Student: The target is ferritin from Dysgonomonadaceae: MMKTTILVSFILATSSLLVACDNNTEQFEPIAEEESAVLSETLKAQILSDTATLLPEEVEGLMLMREEEKMAHDVYSSFYDKFGLRVFANIANSESKHMEAVLWLINSYKLTDPASNELGVFENADIQNLYNKFMSEGVNEVEALKIGAFIEEYDIADLEKLISETGNMYIVRVYTNLLNGSKNHLRAFVKNLSSGNVVYQPSILSQTEYAEIIGAN

The starting minibinder is: MRKRPEGELTPREKERERRARKRLIRAFEQGEISFAELMALLRMVREYGLDEETVERRLAALA

Predicted structure:
């Protein structure tokens, strides 16, 4: 008999298996998922059947986004292993869904996936350097949470730029889903910092956009 | 140095700030600045509209 502690995730900012309150003391936490990044079967079929040829800059953006999402995943997985804060496990799982969505675009347009299967290994040298620096600077829970918030600002800004640079409707729809997911992640990291009396200030996003994101939920 | 009002940036202003941010992120990647310094300098770029040349001068002053 299943206890009624199953969390059927509709709530943004939650990941699939570990979404409950974030102190790792929960007895049972089967958890649902990051809904905004999961592609509907209809959208997946539409993308798969698209015969358009992507522009070189659209291909470059996919290659970049594939590894940026992996970098976020690998950072959060590593911080979860280090510090045991559930927000990291939850958002790492959400990043797996983001990676799956980008990979669907890559495969449907017959491109080669650039990403390594190894945790912490990246083809893009800039992403590799960022990962290495985040691992070295994430020396405690507060710094790790700040790095998480920063990575989500970084991802939001990149997604907005990439969305503005493409006319491909399927790329726009997928990146918009990822953008909404990253806004949820930012809210979650900021909430965790706030619960420890740390006020996060945006570093990349404008104060106006940051306030809209934080205040939206 | 004067804060610029928060508001919609022109495309030229957006690109100028983007280059300044990229320079700072590169400095962090290369170990020239800490994460705390990166965040503080990025906030200055946003708040004061710093360009890449001004960022270079500030990085040189930290060295």
């Amino acid at each position: 008999m299943m206890k009624t502690t199953i969390l059927v995730s509709f709530i943004l900012a939650t990941s699939s298996l570990l979404v409950a309150c974030d102190n790792n003391t929960e007895q049972f936490e089967p958890i649902a998922e990051e809904e905004s990044a999961v592609l509907s079967e209809t959208l997946k079929a539409q993308i798969l059947s698209d015969t358009a040829t992507l522009l070189p800059e659209e291909v470059e953006g996919l290659m970049l986004m594939r590894e940026e999402e992996k970098m976020a995943h690998d950072v959060y997985s590593s911080f979860y292993d280090k510090f045991g804060l559930r927000v990291f496990a939850n958002i790492a799982n959400s990043e797996s869904k983001h990676m799956e969505a980008v990979l669907w675009l890559i495969n449907s347009y017959k491109l080669t996936d650039p990403a390594s299967n190894e945790l912490g290994v990246f083809e893009n040298a800039d992403i590799q350097n960022l990962y290495n620096k985040f691992m070295s600077e994430g020396v405690n829970e507060v710094e790790a949470l700040k790095i998480g918030a920063f990575i989500e600002e970084y991802d939001i800004a990149d997604l907005e730029k990439l969305i503005s640079e493409t006319g491909n409707m399927y790329i726009v729809r997928v990146y918009t889903n990822l953008l909404n997911g990253s806004k949820n992640h930012l809210r979650a990291f900021v909430k965790n910092l706030s619960s420890g009396n740390v006020v996060y200030q945006p570093s990349i996003l404008s104060q106006t956009e940051y306030a809209e994101i934080i205040g939206a939920n | 140095m004067r804060k610029r009002p928060e508001g919609e940036l022109t495309p030229r202003e957006k690109e100028r700030e983007r280059r300044a941010r990229k320079r700072l992120i590169r400095a962090f990647e290369q170990g020239e600045i800490s994460f705390a310094e990166l965040m503080a300098l990025l906030r200055m770029v946003r708040e004061y509209g710093l360009d890449e040349e001004t960022v270079e001068r500030r990085l040189a002053a930290l060295a």

Tutor: All structures and binding outcomes here are computational predictions, and none has been measured.

Student: How does the mutant with R21D and R43E affect binding?

Tutor: Predicted binding suffers greatly. The binder's R21 lies against target I204, and its R43 against target P202 and S203. With both turned acidic, no reliable complex emerges, and neither substitution can be blamed alone. The starting design remains the incumbent.

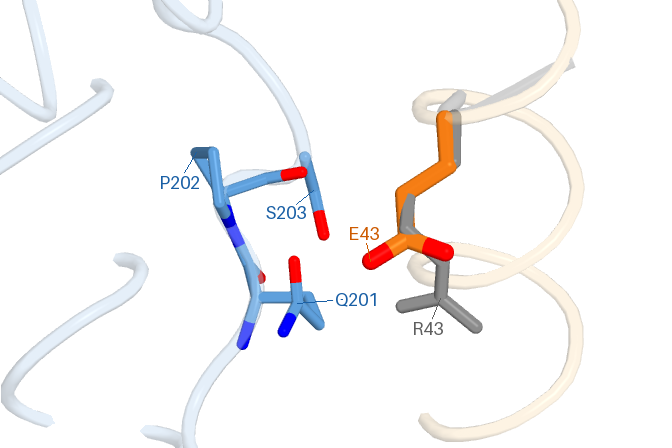
R43E overlaid on the earlier pose near Q201, P202 and S203, with the old side chain gray, the new one orange and target residues blue. Throughout, dashed lines are the polar contacts of just the one model drawn; the description keeps to bonds found in a majority of the models.

Student: Is F28R a neutral change?

Tutor: No, it's predicted to be highly detrimental. F28, in the binder's first helix, nestles among target L130, K133, F134 and E137. Arginine leaves no dependable pose, probably because a charge suits this partly greasy patch poorly.

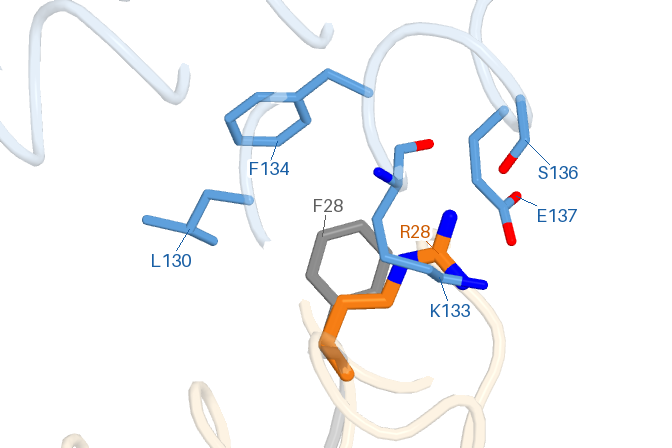
F28R overlaid on the earlier pose by target L130, K133, F134 and E137.

Student: Would you keep R26N or drop it?

Tutor: Either way; predicted binding hardly shifts, so R26 stays. Asparagine trades a salt bridge to target D126 for a glancing contact, suggesting the bridge is dispensable.

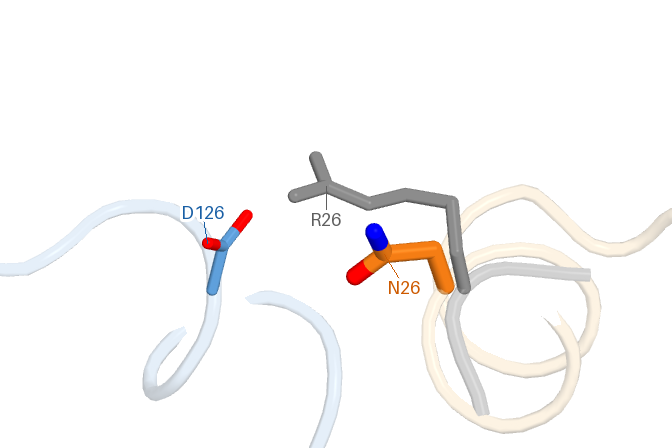
R26N beside target D126.

Student: What is the effect of I25V with R26A?

Tutor: Modelled binding falls sharply, with no credible pose. The pair shortens the side chain resting on target Y154 and removes the D126 bridge. Since R26N is tolerated, I suspect I25V, but neither substitution is tested alone.

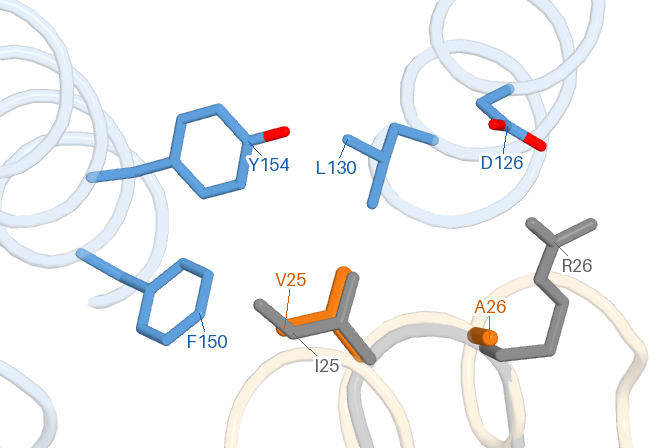
I25V and R26A overlaid on the earlier pose near target D126, L130, F150 and Y154.

Student: Is S34A with L38Q neutral?

Tutor: No, it's computed to be very damaging, and the pose becomes uncertain. The binder's loop residue S34 only grazes target E137, while L38, in the second helix, sits on target F150. A polar amide against that ring is the likelier problem, though unproven.

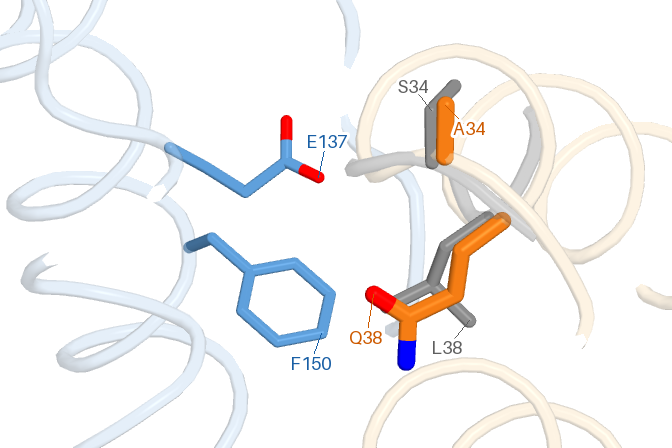
S34A and L38Q overlaid on the earlier pose near target E137 and F150.

Student: Keep or drop R16I?

Tutor: Keep it; predicted binding improves, making this the incumbent. Neither residue at this first-helix position touches the target steadily. The binder's R46 moves its backbone hydrogen bonding from target P202 and L205 to I204, but the contacts don't explain the gain.

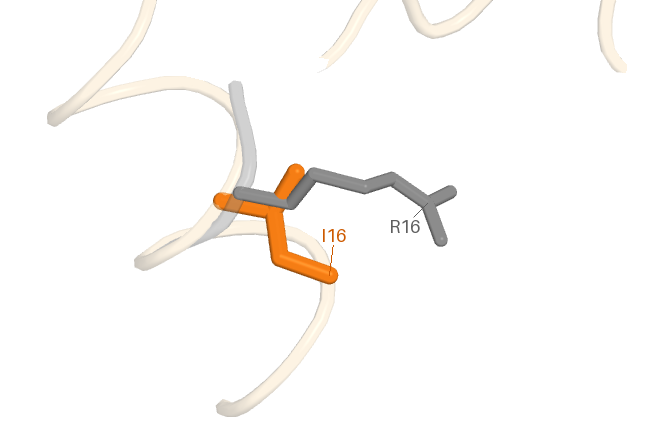
R16I, with no target residue close enough to draw.

Student: How would you characterise E6D?

Tutor: Predicted binding is essentially unaltered, so E6 stays. In the incumbent this loop residue has no stable partner. Aspartate finds a hydrogen bond to target T208, to no evident benefit.

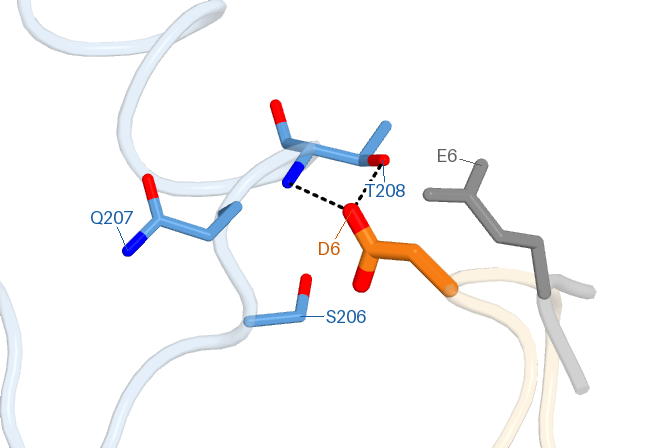
E6D near target S206, Q207 and T208, with the old binder overlaid on the new pose.

Student: Is S34V neutral?

Tutor: Yes, in the prediction, and it isn't carried forward. Valine skims target E137 just as serine does, although the binder's F35 gains a backbone hydrogen bond to that residue.

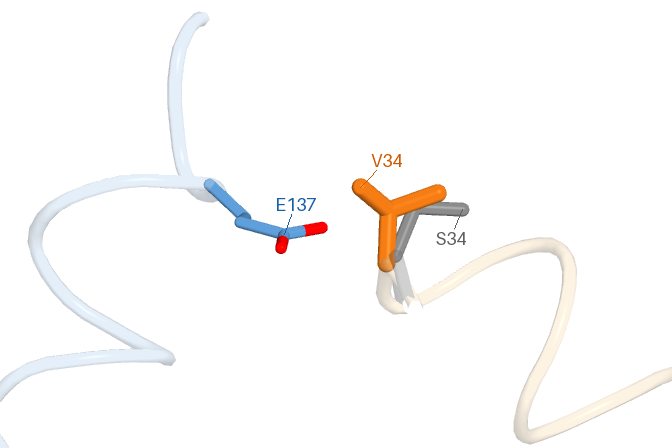
S34V beside target E137.

Student: Would you keep E29L?

Tutor: Either way; modelled binding barely moves, so E29 stays. Leucine preserves contact with target N129 and L130 and removes a negative charge near target D126. The binder's F28 loses touch with L130, perhaps offsetting that relief.

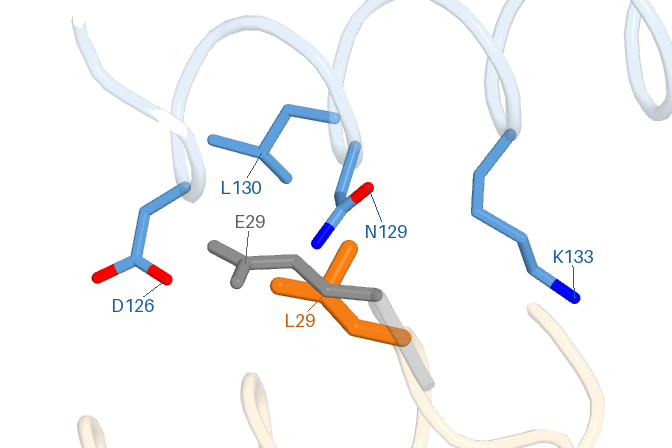
E29L among target D126, N129, L130 and K133.

Student: What does E17D do?

Tutor: Predicted binding suffers. The shorter side chain gives up a faint contact with target I204, and the binder's R46 loses its bond to the I204 backbone. Aspartate also favors helices less than glutamate, which may contribute.

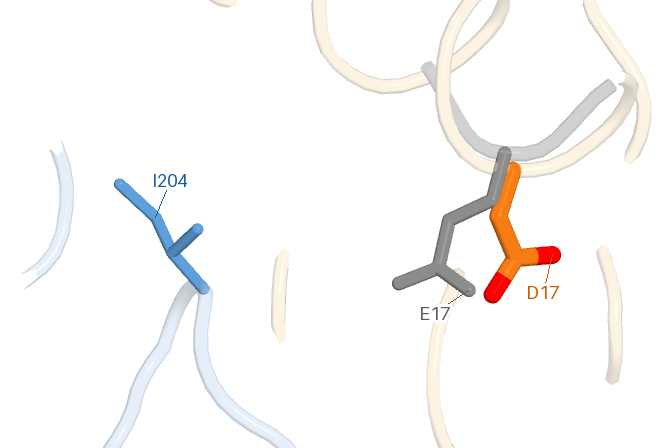
E17D near target I204.

Student: Is F28Y neutral?

Tutor: No, it's expected to weaken binding. Tyrosine keeps the same target neighbors, but the binder's F35 loses target F134 and its R46 loses the I204 bond. Even an added hydroxyl seems to disturb the fit.

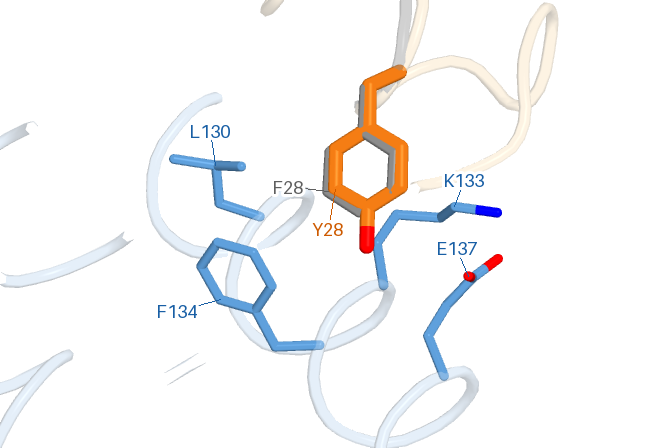
F28Y against target L130, K133, F134 and E137.

Student: Keep or drop R21E?

Tutor: Either way; computed binding is about level, so R21 stays. Contact with target I204 thins, while the binder's R46 gains a bond to the target's L205 backbone. Position 21 apparently needs no positive charge, which casts suspicion on R43E in the first mutant without settling it.

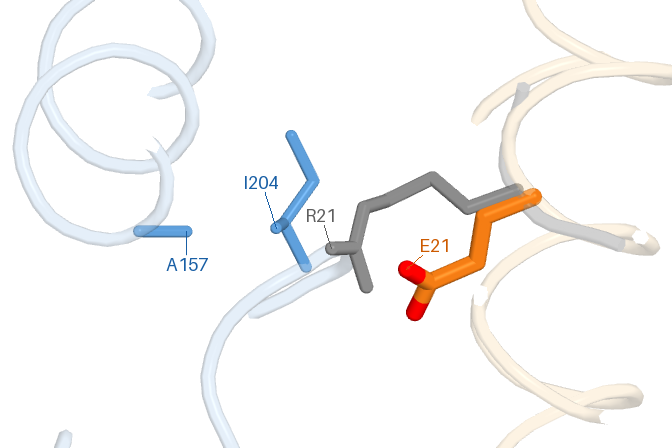
R21E near target A157 and I204.

Student: What is the effect of F35V?

Tutor: Predicted binding suffers. Phenylalanine, in the binder's second helix, spans target F134, E137, K146, I147 and F150. Valine retains only E137, so it is probably too small to cover this largely hydrophobic surface.

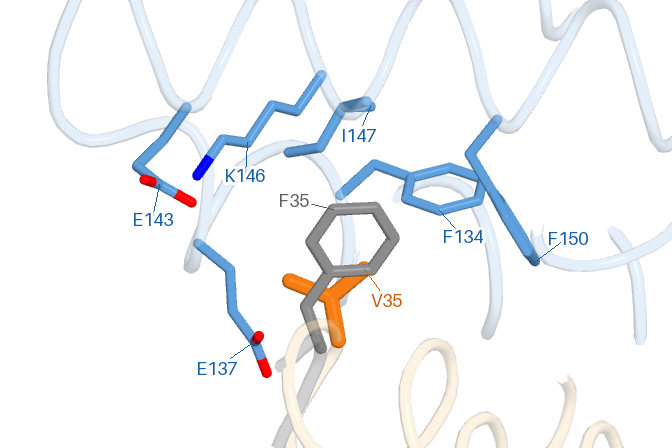
F35V facing target F134, E137, K146, I147 and F150.

Student: Is M39F with R46Q neutral?

Tutor: No, the pair is predicted to be detrimental. F39 adds target Y200 to methionine's contact with S203. Q46 bonds to the target backbone at S203, I204 and L205, where arginine bonds only to I204 and leans on S206. These added contacts don't account for the decline.

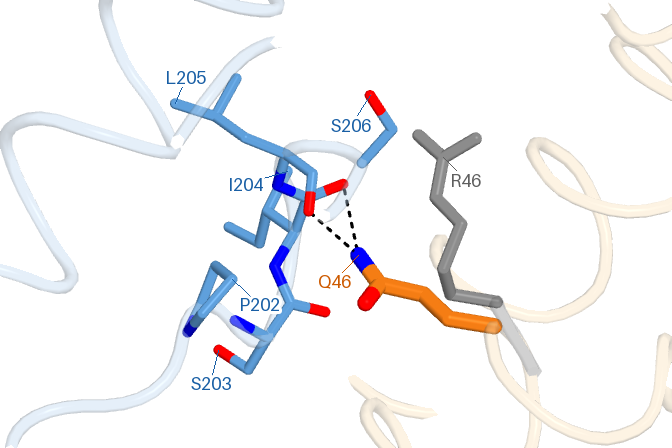
R46Q beside target residues P202 to S206.

Student: Would you keep M39Q?

Tutor: Keep it; predicted binding improves, and it joins R16I in the incumbent. Where methionine merely rests on target S203, glutamine also lies against F150 and hydrogen-bonds to Y200 and S203. The binder's R43 gains contacts with target Q201 and P202 too. A slender chain with a polar tip seems to suit this junction of ring and loop.

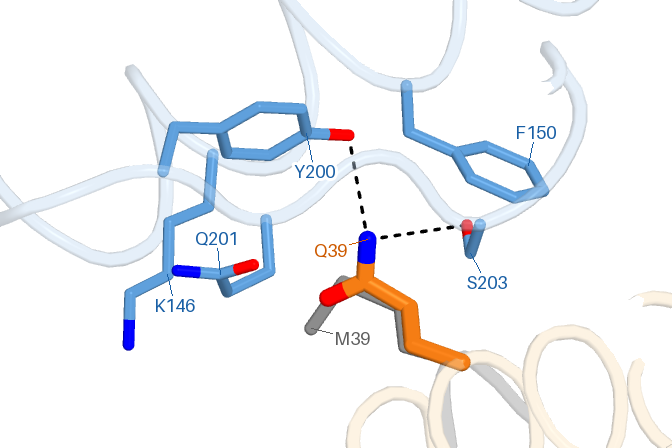
M39Q among target F150, Y200, Q201 and S203.

Student: How about E29G with R46Q?

Tutor: Modelled binding improves, so both enter the incumbent. Glycine removes the like charge near target D126 and only brushes N129, L130 and K133, while the binder's I25 gains target F150. Q46 again bonds to the backbone from S203 to L205. Neither gets sole credit: E29L also removes the charge without benefit, and R46Q loses ground when paired with M39F.

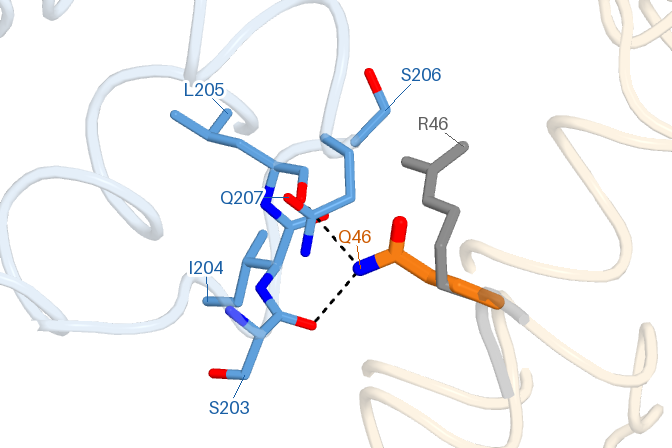
R46Q along target residues S203 to Q207.

Student: Is Q39V with R43T neutral?

Tutor: Yes, predicted binding is similar, and the incumbent stands. V39 gives up target F150 and the bonds to Y200 and S203, while T43 gives up backbone bonds to Q201 and P202. Both barely reach the loop. The contacts don't explain this tolerance, which cautions against calling those bonds essential.

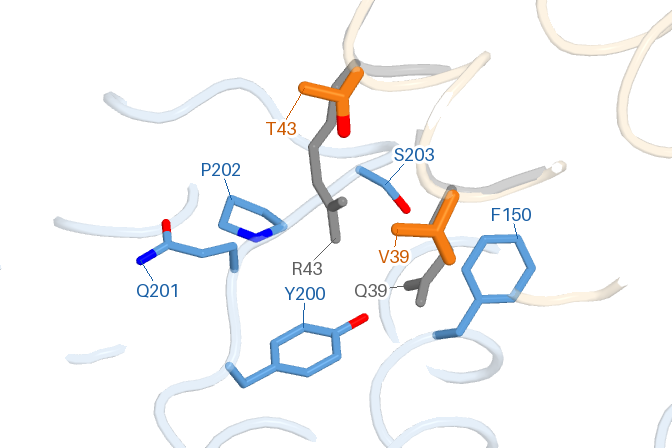
Q39V and R43T near target F150 and Y200 to S203.

Student: Which design is best overall?

Tutor: The one carrying R16I, E29G, M39Q and R46Q, with a confidently modelled interface and far better predicted binding than the start: MRKRPEGELTPREKEIERRARKRLIRAFGQGEISFAELQALLRMVQEYGLDEETVERRLAALA

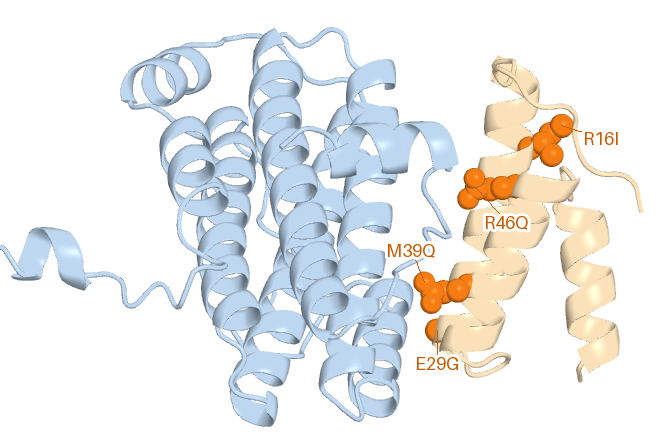
The final complex, with the target pale blue, the binder pale orange and side chains that differ from the start as orange spheres.

Student: So what does this target want from a binder?

Tutor: The predictions chiefly favor hydrophobic cover for its helical face. Keep phenylalanine at binder position 28, against target L130 and F134, and at 35, against target I147 and F150. The binder's I25, L38 and L42 also meet F150 and look worth preserving, though 25 and 38 change only in pairs and 42 is untested.

Along the target's loop from Y200 to L205, they favor glutamine at binder position 39 and, alongside G29, at 46. Both offer hydrogen bonds, though those from 39 appear expendable. Isoleucine is preferred to arginine at 16 for unclear reasons, while 6, 21, 26 and 34 each tolerate a single substitution.

They disfavor charge or a hydroxyl at 28, a small side chain at 35, aspartate at 17, and the pairs R21D with R43E, I25V with R26A, S34A with L38Q, and M39F with R46Q.